Design review of a minibinder against a YCII-related domain

A phenylalanine on a loop stood out at the binding site of the target, a YCII-related domain-containing protein from Actinomycetes. The site also included glycine-rich strands and a helix bearing both charged and hydrophobic side chains.

Target sequence: MRYMVFINMAEDIGAPPRALVEAMGAEMTKLFAAGSMLDAGGLFTNTECTEVRLADGAVSVTDGPYAEAKEVIGGYAVIESRSHEEAVESAHRLIQIHRDHWPSWEGSVHVRRIAGPDEPPATSD

Starting binder, 79 residues: SLAEEFIAIVASGDAKRLHDILVENPGDIRYLVRRLVERKDKKLEAKLRDLLIEIAETGGPAYYPYAVMTLGLLGAFAQ

Predicted complex (target, then binder):
């Protein structure tokens, strides 16, 4: 099954310590070697985002930054997991690595199942 | 070629140019890392590793995930 993963963090969190980068790199190596990391990337923060909203039949467009937002989506991943519990374990490891190597980091990982086939792509790198 | 440019950037030790080529070509990162590892040059792999750590420390929040992803690919392909 495929899961969408969003990594939310405090907007003004600073630069990651070297130990965190190394530990996260090692975790990503495991996920790529297992073939479970299908896609991943960084996202620009509130200064490069726009909301287009429909409410009560009216469309509104709101550019960031959003002064009342506590966290922003700073990263995303698409992962292959056998179950929701396995996908949550991957998110939990990401959080534990941050706790261990960057304890001032504040954020969350959201894990949502993608509707569709439960089979990995046959030609996936 | 893009792969030759990437390898030359890594060999030169230019973190800013490495950052730029990764951000401008996100769909090619897996291919570029594979081409670098295929050269079987441990010094070049160590240079890439050190440059990616520098990018993560200096590149801002949007670029940290790209650096970590590229480190992960380097480790996976270099096994």
């Amino acid at each position: 099954m495929r899961y969408m993963v969003f990594i939310n963090m405090a907007e003004d969190i600073g630069a990651p310590p070297r130990a965190l980068v190394e530990a996260m790199g090692a975790e990503m190596t495991k996920l790529f070697a297992a073939g479970s990391m299908l896609d991943a990337g960084g996202l620009f923060t509130n200064t490069e985002c726009t909301e287009v909203r429909l409410a009560d039949g009216a469309v509104s467009v709101t550019d960031g930054p959003y002064a009342e937002a506590k966290e922003v989506i700073g990263g995303y991943a698409v992962i292959e997991s056998r179950s929701h519990e396995e996908a949550v374990e991957s998110a939990h490891r990401l959080i534990q690595i941050h706790r261990d190597h960057w304890p001032s980091w504040e954020g969350s990982v959201h894990v949502r199942r993608i509707a569709g086939p439960d089979e990995p792509p046959a030609t996936s790198d | 070629s893009l792969a030759e440019e990437f390898i030359a950037i890594v060999a030169s030790g230019d973190a800013k140019r490495l950052h730029d080529i990764l951000v401008e070509n996100p769909g090619d990162i897996r291919y570029l890392v594979r081409r670098l590892v295929e050269r079987k040059d441990k010094k070049l792999e160590a240079k890439l590793r050190d440059l990616l750590i520098e990018i993560a420390e200096t590149g801002g929040p949007a670029y940290y995930p790209y650096a970590v992803m590229t480190l992960g690919l380097l480790g996976a392909f270099a096994q």

The binder's fourth helix lay against target Arg18, Val21 and Glu22, while its fifth ran from that loop phenylalanine, Phe44, across the strands to target Phe32 and Ala33. All structures, and all judgments of whether a swap helped, hurt or preserved binding, were computed rather than measured.

1. Pro65→Phe replaced a proline in the binder's fifth helix that rested on target Gly41 and Gly42. The variant probably bound the target better, according to the prediction, and became the current lead. The new ring reached target Ile7, Met9, Gly42, Gly74 and Gly75, and binder Pro61 gained contact with Met9. Glycines leave room above a strand, and a large hydrophobic ring likely filled that room better than proline had.

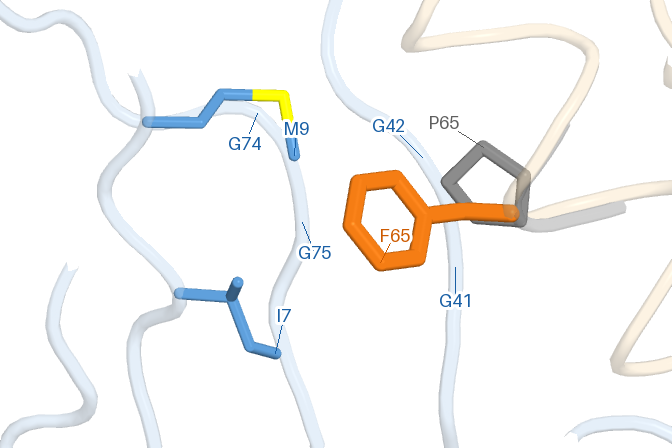
Pro65→Phe, with the old side chain gray, the new one orange, and target Ile7, Met9, Gly41, Gly42, Gly74 and Gly75 blue. These views use one predicted model apiece and draw its polar contacts as dashes; the text goes by what most predictions agree on, which may be fewer bonds.

2. Arg30→Leu changed a third-helix arginine that brushed target Phe32, Met37 and Leu38. With this swap, the binder was predicted to hold the target less firmly. Leucine made no lasting contact with the target, perhaps because it lacked arginine's reach.

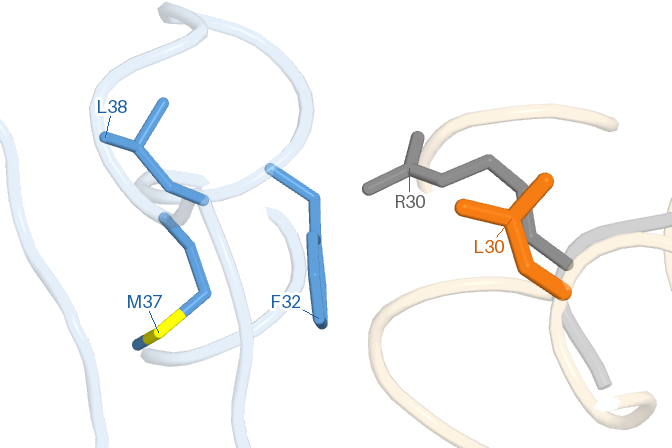
Arg30→Leu beside target Phe32, Met37 and Leu38.

3. Ile53→Val trimmed a fourth-helix side chain that leaned on target Arg18. In a word, the computed effect was neutral, and the current lead kept isoleucine. Valine still met Arg18, suggesting that either branched hydrophobic residue could support the arginine's long side chain.

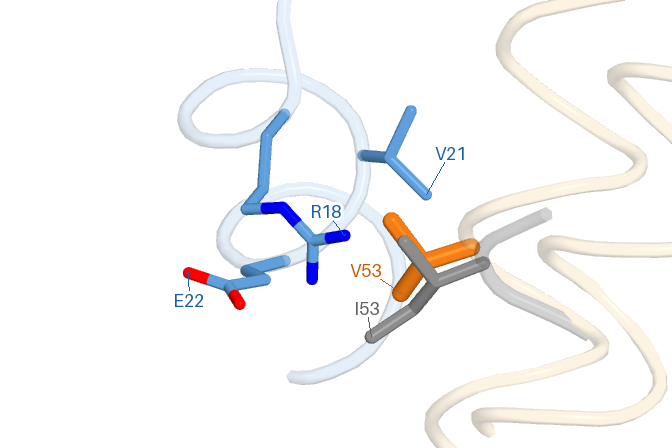
Ile53→Val with target Arg18, Val21 and Glu22.

4. Gly75→Tyr added a large ring late in the fifth helix, where glycine had grazed target Thr29. Were this swap made, binding would be expected to suffer badly. Tyrosine settled against Thr29, and binder Met69 and Leu71 gained contacts with target Met28 and Gly25, respectively, but binder Ala76 lost target Phe32 and Ala33. The added bulk probably propped the end of the helix away from the target.

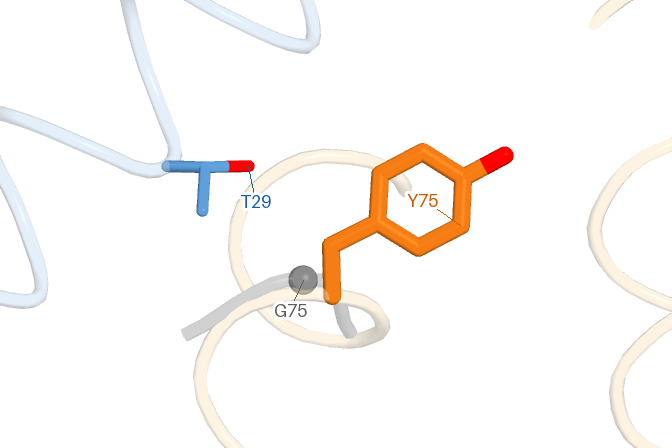
Gly75→Tyr next to target Thr29.

5. Ala56→Val/Glu57→Ser/Val68→Ser altered an alanine resting on target Val21, a glutamate salt-bridged to target Arg18, and a valine against target Met24 and Met28. The variant lost predicted affinity. Val56 added target Pro16 and binder Ile53 reached target Glu22, but the salt bridge disappeared and Ser68 only skimmed the methionines. Losing either the charge pair or the hydrophobic cover could have been responsible.

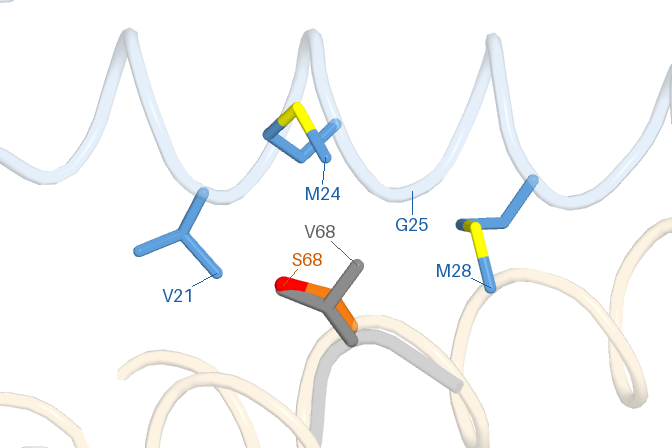
Val68→Ser among target Val21, Met24, Gly25 and Met28.

6. Gly75→Asp put an acid in place of the glycine near target Thr29. Set against the current lead, its modelled affinity came out behind. Aspartate met Thr29, binder Ala76 again lost target Phe32 and Ala33, and binder Glu57 no longer lay against target Arg18. Since tyrosine had cost Ala76 the same contacts, lack of room seemed a likelier cause than charge.

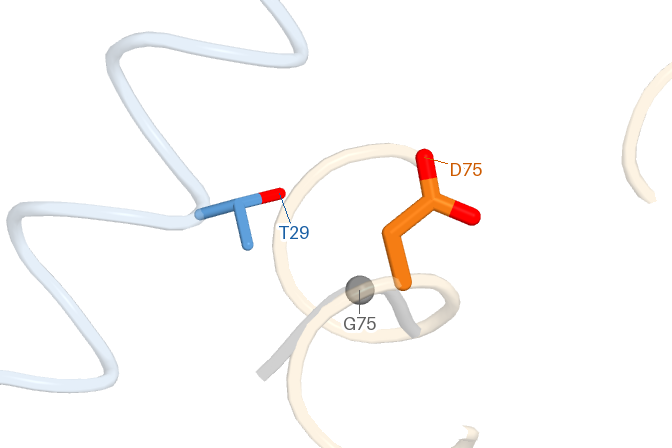
Gly75→Asp next to target Thr29.

7. Leu71→His exchanged a fifth-helix leucine in light contact with target Val21, Gly25 and Thr29. By prediction, the variant probably bound worse. Histidine sat against Gly25 and binder Ile53 gained Val21, while binder Glu57 lost its close fit to target Arg18. These small shifts did not clearly explain the decline.

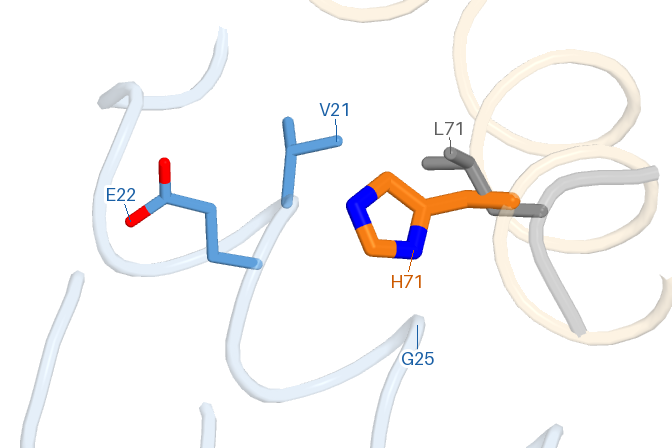
Leu71→His with target Val21, Glu22 and Gly25.

8. Ala56→Leu/Glu57→Lys/Leu71→Phe enlarged the alanine on target Val21, reversed the charge paired with target Arg18, and put a ring in place of the leucine near target Gly25. With these swaps, the modelled binder held the target far less firmly. Leu56 added target Pro16 and Phe71 met Gly25, but Lys57 only brushed target Ala15, and binder Pro61 lost target Met9. A positive charge near Arg18 was a plausible liability, though crowding by the larger residues could also have contributed.

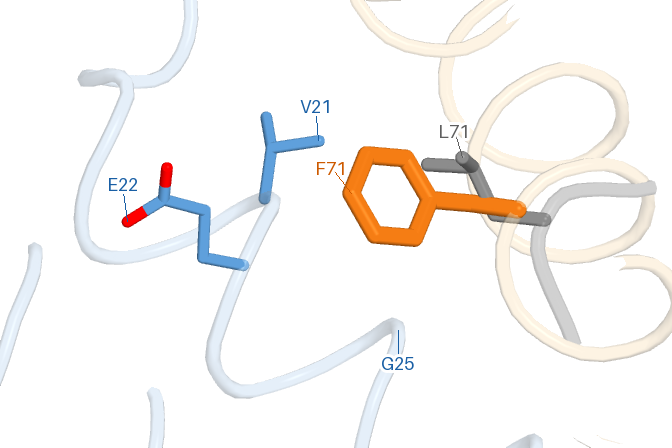
Leu71→Phe with target Val21, Glu22 and Gly25.

9. Leu71→Asn placed a small amide where leucine had skimmed target Val21, Gly25 and Thr29. The short verdict on predicted binding was much worse. Asparagine rested on Gly25, and binder Glu57 again lost its close fit to target Arg18. Asparagine is a poorer helix former than leucine, but the contacts did not account for so large a drop.

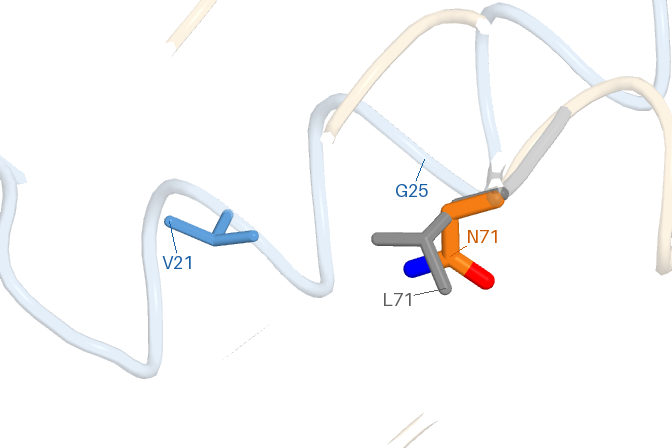
Leu71→Asn beside target Val21 and Gly25.

10. Gly72→Pro replaced a fifth-helix glycine whose backbone hydrogen-bonded to target Thr29. If this swap were made, binding would be severely compromised, by the computed estimate. The complex could not be modelled reliably, leaving no new contacts to read. Proline lacks a backbone amide hydrogen and may have distorted the helix where it ran close to the target.

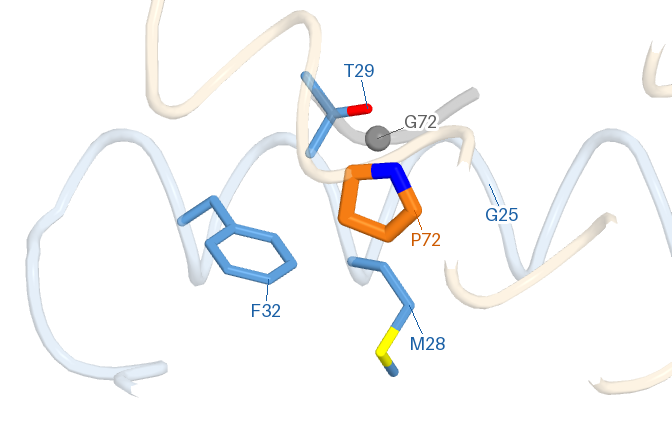
Gly72→Pro with target Gly25, Met28, Thr29 and Phe32.

11. Tyr63→Glu substituted an acid for a ring that lay on target Phe44, early in the binder's fifth helix. The variant gained a great deal of predicted affinity and became the current lead, carrying Phe65 with it. Glu63 only grazed Phe44, and close contacts lapsed between binder Glu57, Phe65 and Met69 and target Arg18, Gly42 and Phe32, respectively. The contacts did not explain the gain. One possibility was that glutamate stabilized the helix, since negative charges are often favorable near a helix's amino end.

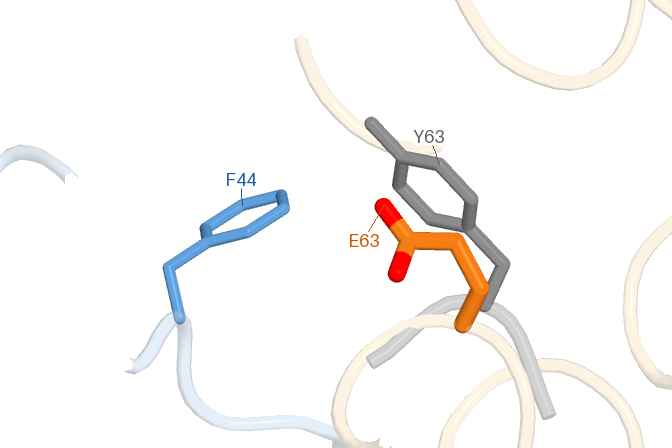
Tyr63→Glu beside target Phe44.

12. Tyr31→Val/Phe65→Asn/Gly72→Thr changed a tyrosine without lasting target contact, the ring over target Ile7, Met9, Gly74 and Gly75, and the glycine bonded to target Thr29. Its computed affinity came out far behind the current lead's. No dependable binding arrangement emerged. Removing the hydrophobic ring and crowding position 72 were both plausible causes, but their effects could not be separated.

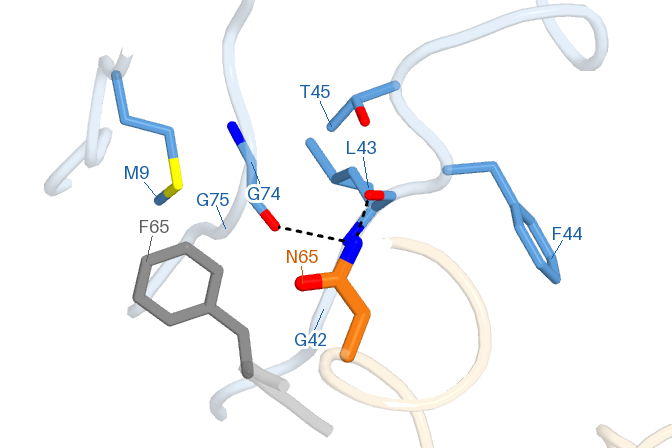
Phe65→Asn with target Met9, Gly42, Leu43, Phe44, Gly74 and Gly75.

13. Val23→Glu/Tyr66→Met/Gly75→Asp altered a second-helix valine on target Phe44, a tyrosine just reaching target Gly42, and the glycine near target Thr29. The variant was predicted to bind worse. Glu23 and Met66 kept their predecessors' contacts, while Asp75 met Thr29 and binder Ala76 lost target Phe32 and Ala33. This echoed Gly75→Asp alone, so that swap may have been enough to cause the decline.

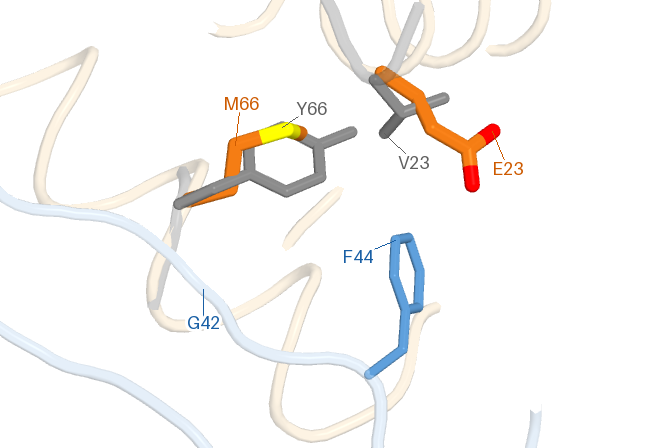
Val23→Glu/Tyr66→Met with target Gly42 and Phe44.

14. Gly72→Met gave a long side chain to the position whose backbone bonded to target Thr29. With it, the binder held the target much less firmly in the prediction. Methionine reached target Met28 and Phe32, and the fourth helix gained contacts with target Arg18 and Glu22. However, the Thr29 bond vanished, binder Val23 left target Phe44, and binder Ala62 left target Gly42 and Leu43. The side chain probably acted as a wedge, tipping the binder off the loop.

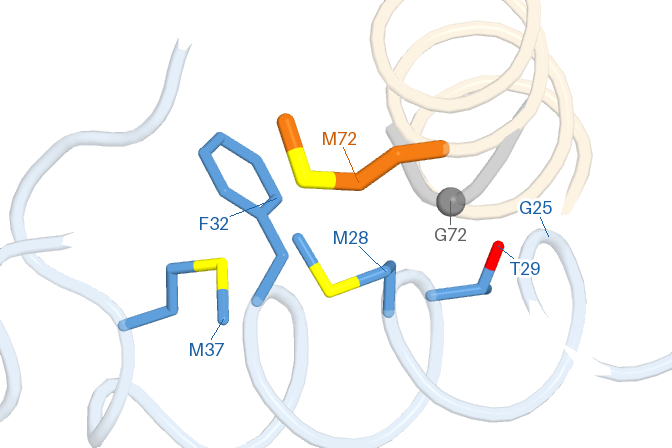
Gly72→Met among target Gly25, Met28, Thr29, Phe32 and Met37.

15. Tyr66→Met, this time alone, replaced the tyrosine at the edge of target Gly42. Neutral was the word for its predicted effect, and tyrosine stayed. Methionine made the same faint contact, suggesting that the ring was dispensable and that this swap had contributed little in trial 13.

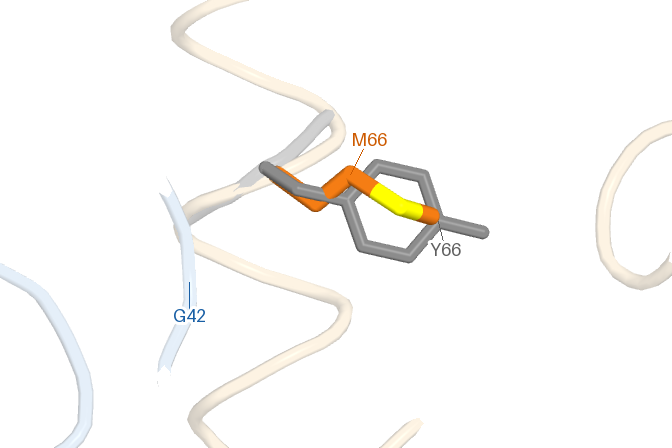
Tyr66→Met beside target Gly42.

16. Arg49→Tyr/Glu57→Gln/Met69→Ala changed a fourth-helix arginine that by then had no consistent target partner, the glutamate salt-bridged to target Arg18, and a methionine on target Met28 and Ala40. Were these swaps made, binding would be expected to improve, and all three entered the current lead. Tyr49 lay against target Glu22 and hydrogen-bonded to it, Gln57 bonded to the backbone of target Pro16, and Ala69 kept only Ala40. The new hydrogen bonds may have outweighed the lost contacts, although no swap could be credited individually.

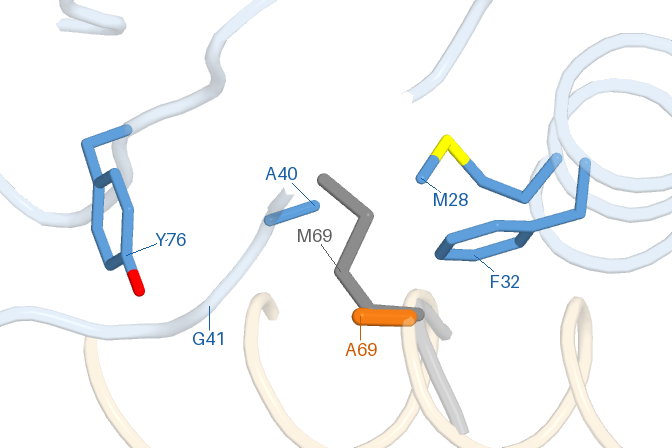
Met69→Ala with target Met28, Phe32, Ala40, Gly41 and Tyr76.

17. Ala56→Met/Tyr64→Thr/Tyr66→Asn replaced the alanine on target Val21, a tyrosine that touched target Pro16, Leu20 and Trp102 and hydrogen-bonded to His98, and the tyrosine now on target Gly41. The variant lost predicted affinity heavily. Met56 stayed on Val21 and Asn66 bonded to the backbone of target Gly42, but Thr64 retained only Pro16. Binder Gln57, Pro61 and Ala69 also lost their links to target Pro16, Val72 and Ala40, respectively. Removing Tyr64's ring and far-reaching hydroxyl seemed the likeliest cause, though it was not tested alone.

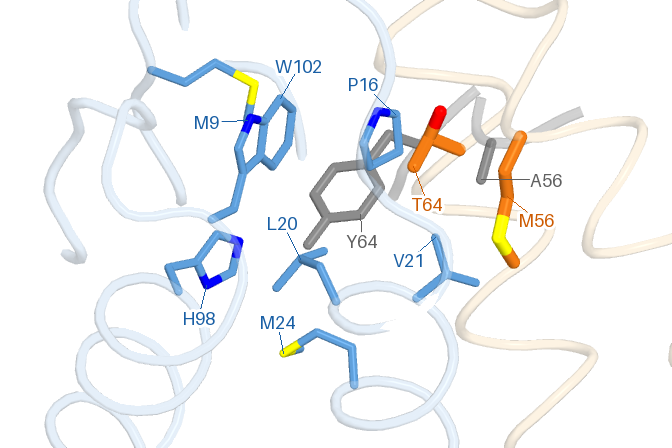
Tyr64→Thr/Ala56→Met with target Pro16, Leu20, Val21, His98 and Trp102.

18. Leu71→Asn recurred on the current lead, where leucine still brushed target Val21, Gly25 and Thr29. Its computed affinity came out about even, and leucine was retained. Asparagine only grazed Thr29, and binder Tyr49 lost its hydrogen bond to target Glu22. The contrast with trial 9 suggested that this position's tolerance depended on the intervening swaps, though the contacts did not show how.

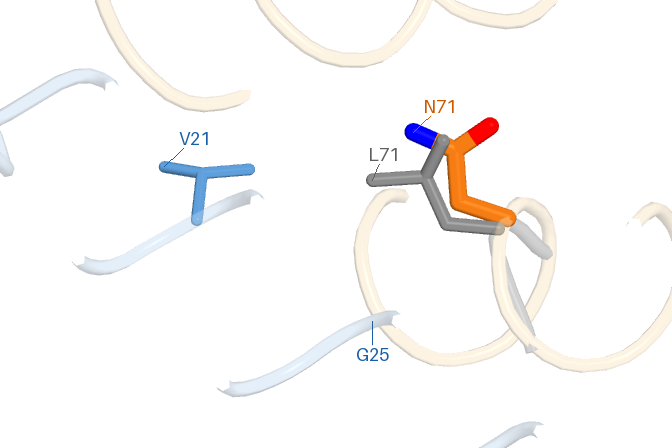
Leu71→Asn with target Val21 and Gly25.

The best design overall came from trial 16 and carried Arg49→Tyr/Glu57→Gln/Tyr63→Glu/Pro65→Phe/Met69→Ala. It was predicted to bind far better than the starting binder, with a confidently modelled interface.

Final sequence: SLAEEFIAIVASGDAKRLHDILVENPGDIRYLVRRLVERKDKKLEAKLYDLLIEIAQTGGPAEYFYAVATLGLLGAFAQ

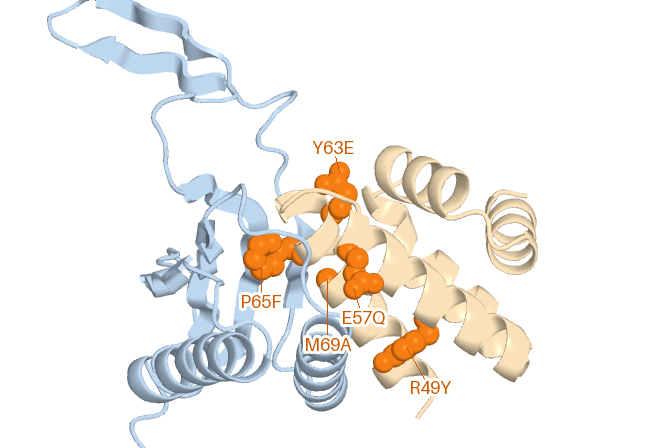
The whole final complex, with the target pale blue, the binder pale orange and the side chains that differ from the start as orange spheres.

The predictions favored an interface carried mainly by the binder's fifth helix. Phenylalanine suited position 65, over target Ile7, Met9 and the strand glycines. Tyr64 appeared to supply both a ring for target Pro16, Leu20 and Trp102 and a hydrogen bond to His98, while Val68 covered target Met24, though both were changed only alongside other swaps. At position 63, beside target Phe44, glutamate was strongly preferred to tyrosine despite making less contact.

Along the target's helix, the predictions favored glycine at binder positions 72 and 75, which apparently let Leu73 and Ala76 settle on target Phe32. Isoleucine or valine served at position 53, and Tyr49, Gln57 and Ala69 were favored as a set. Position 66 accepted methionine, while leucine was the safest choice at 71. The predictions argued against leucine in place of Arg30, against the combinations that enlarged Ala56, and most consistently against side chains at 72 or 75, where any new contact came at the cost of existing ones.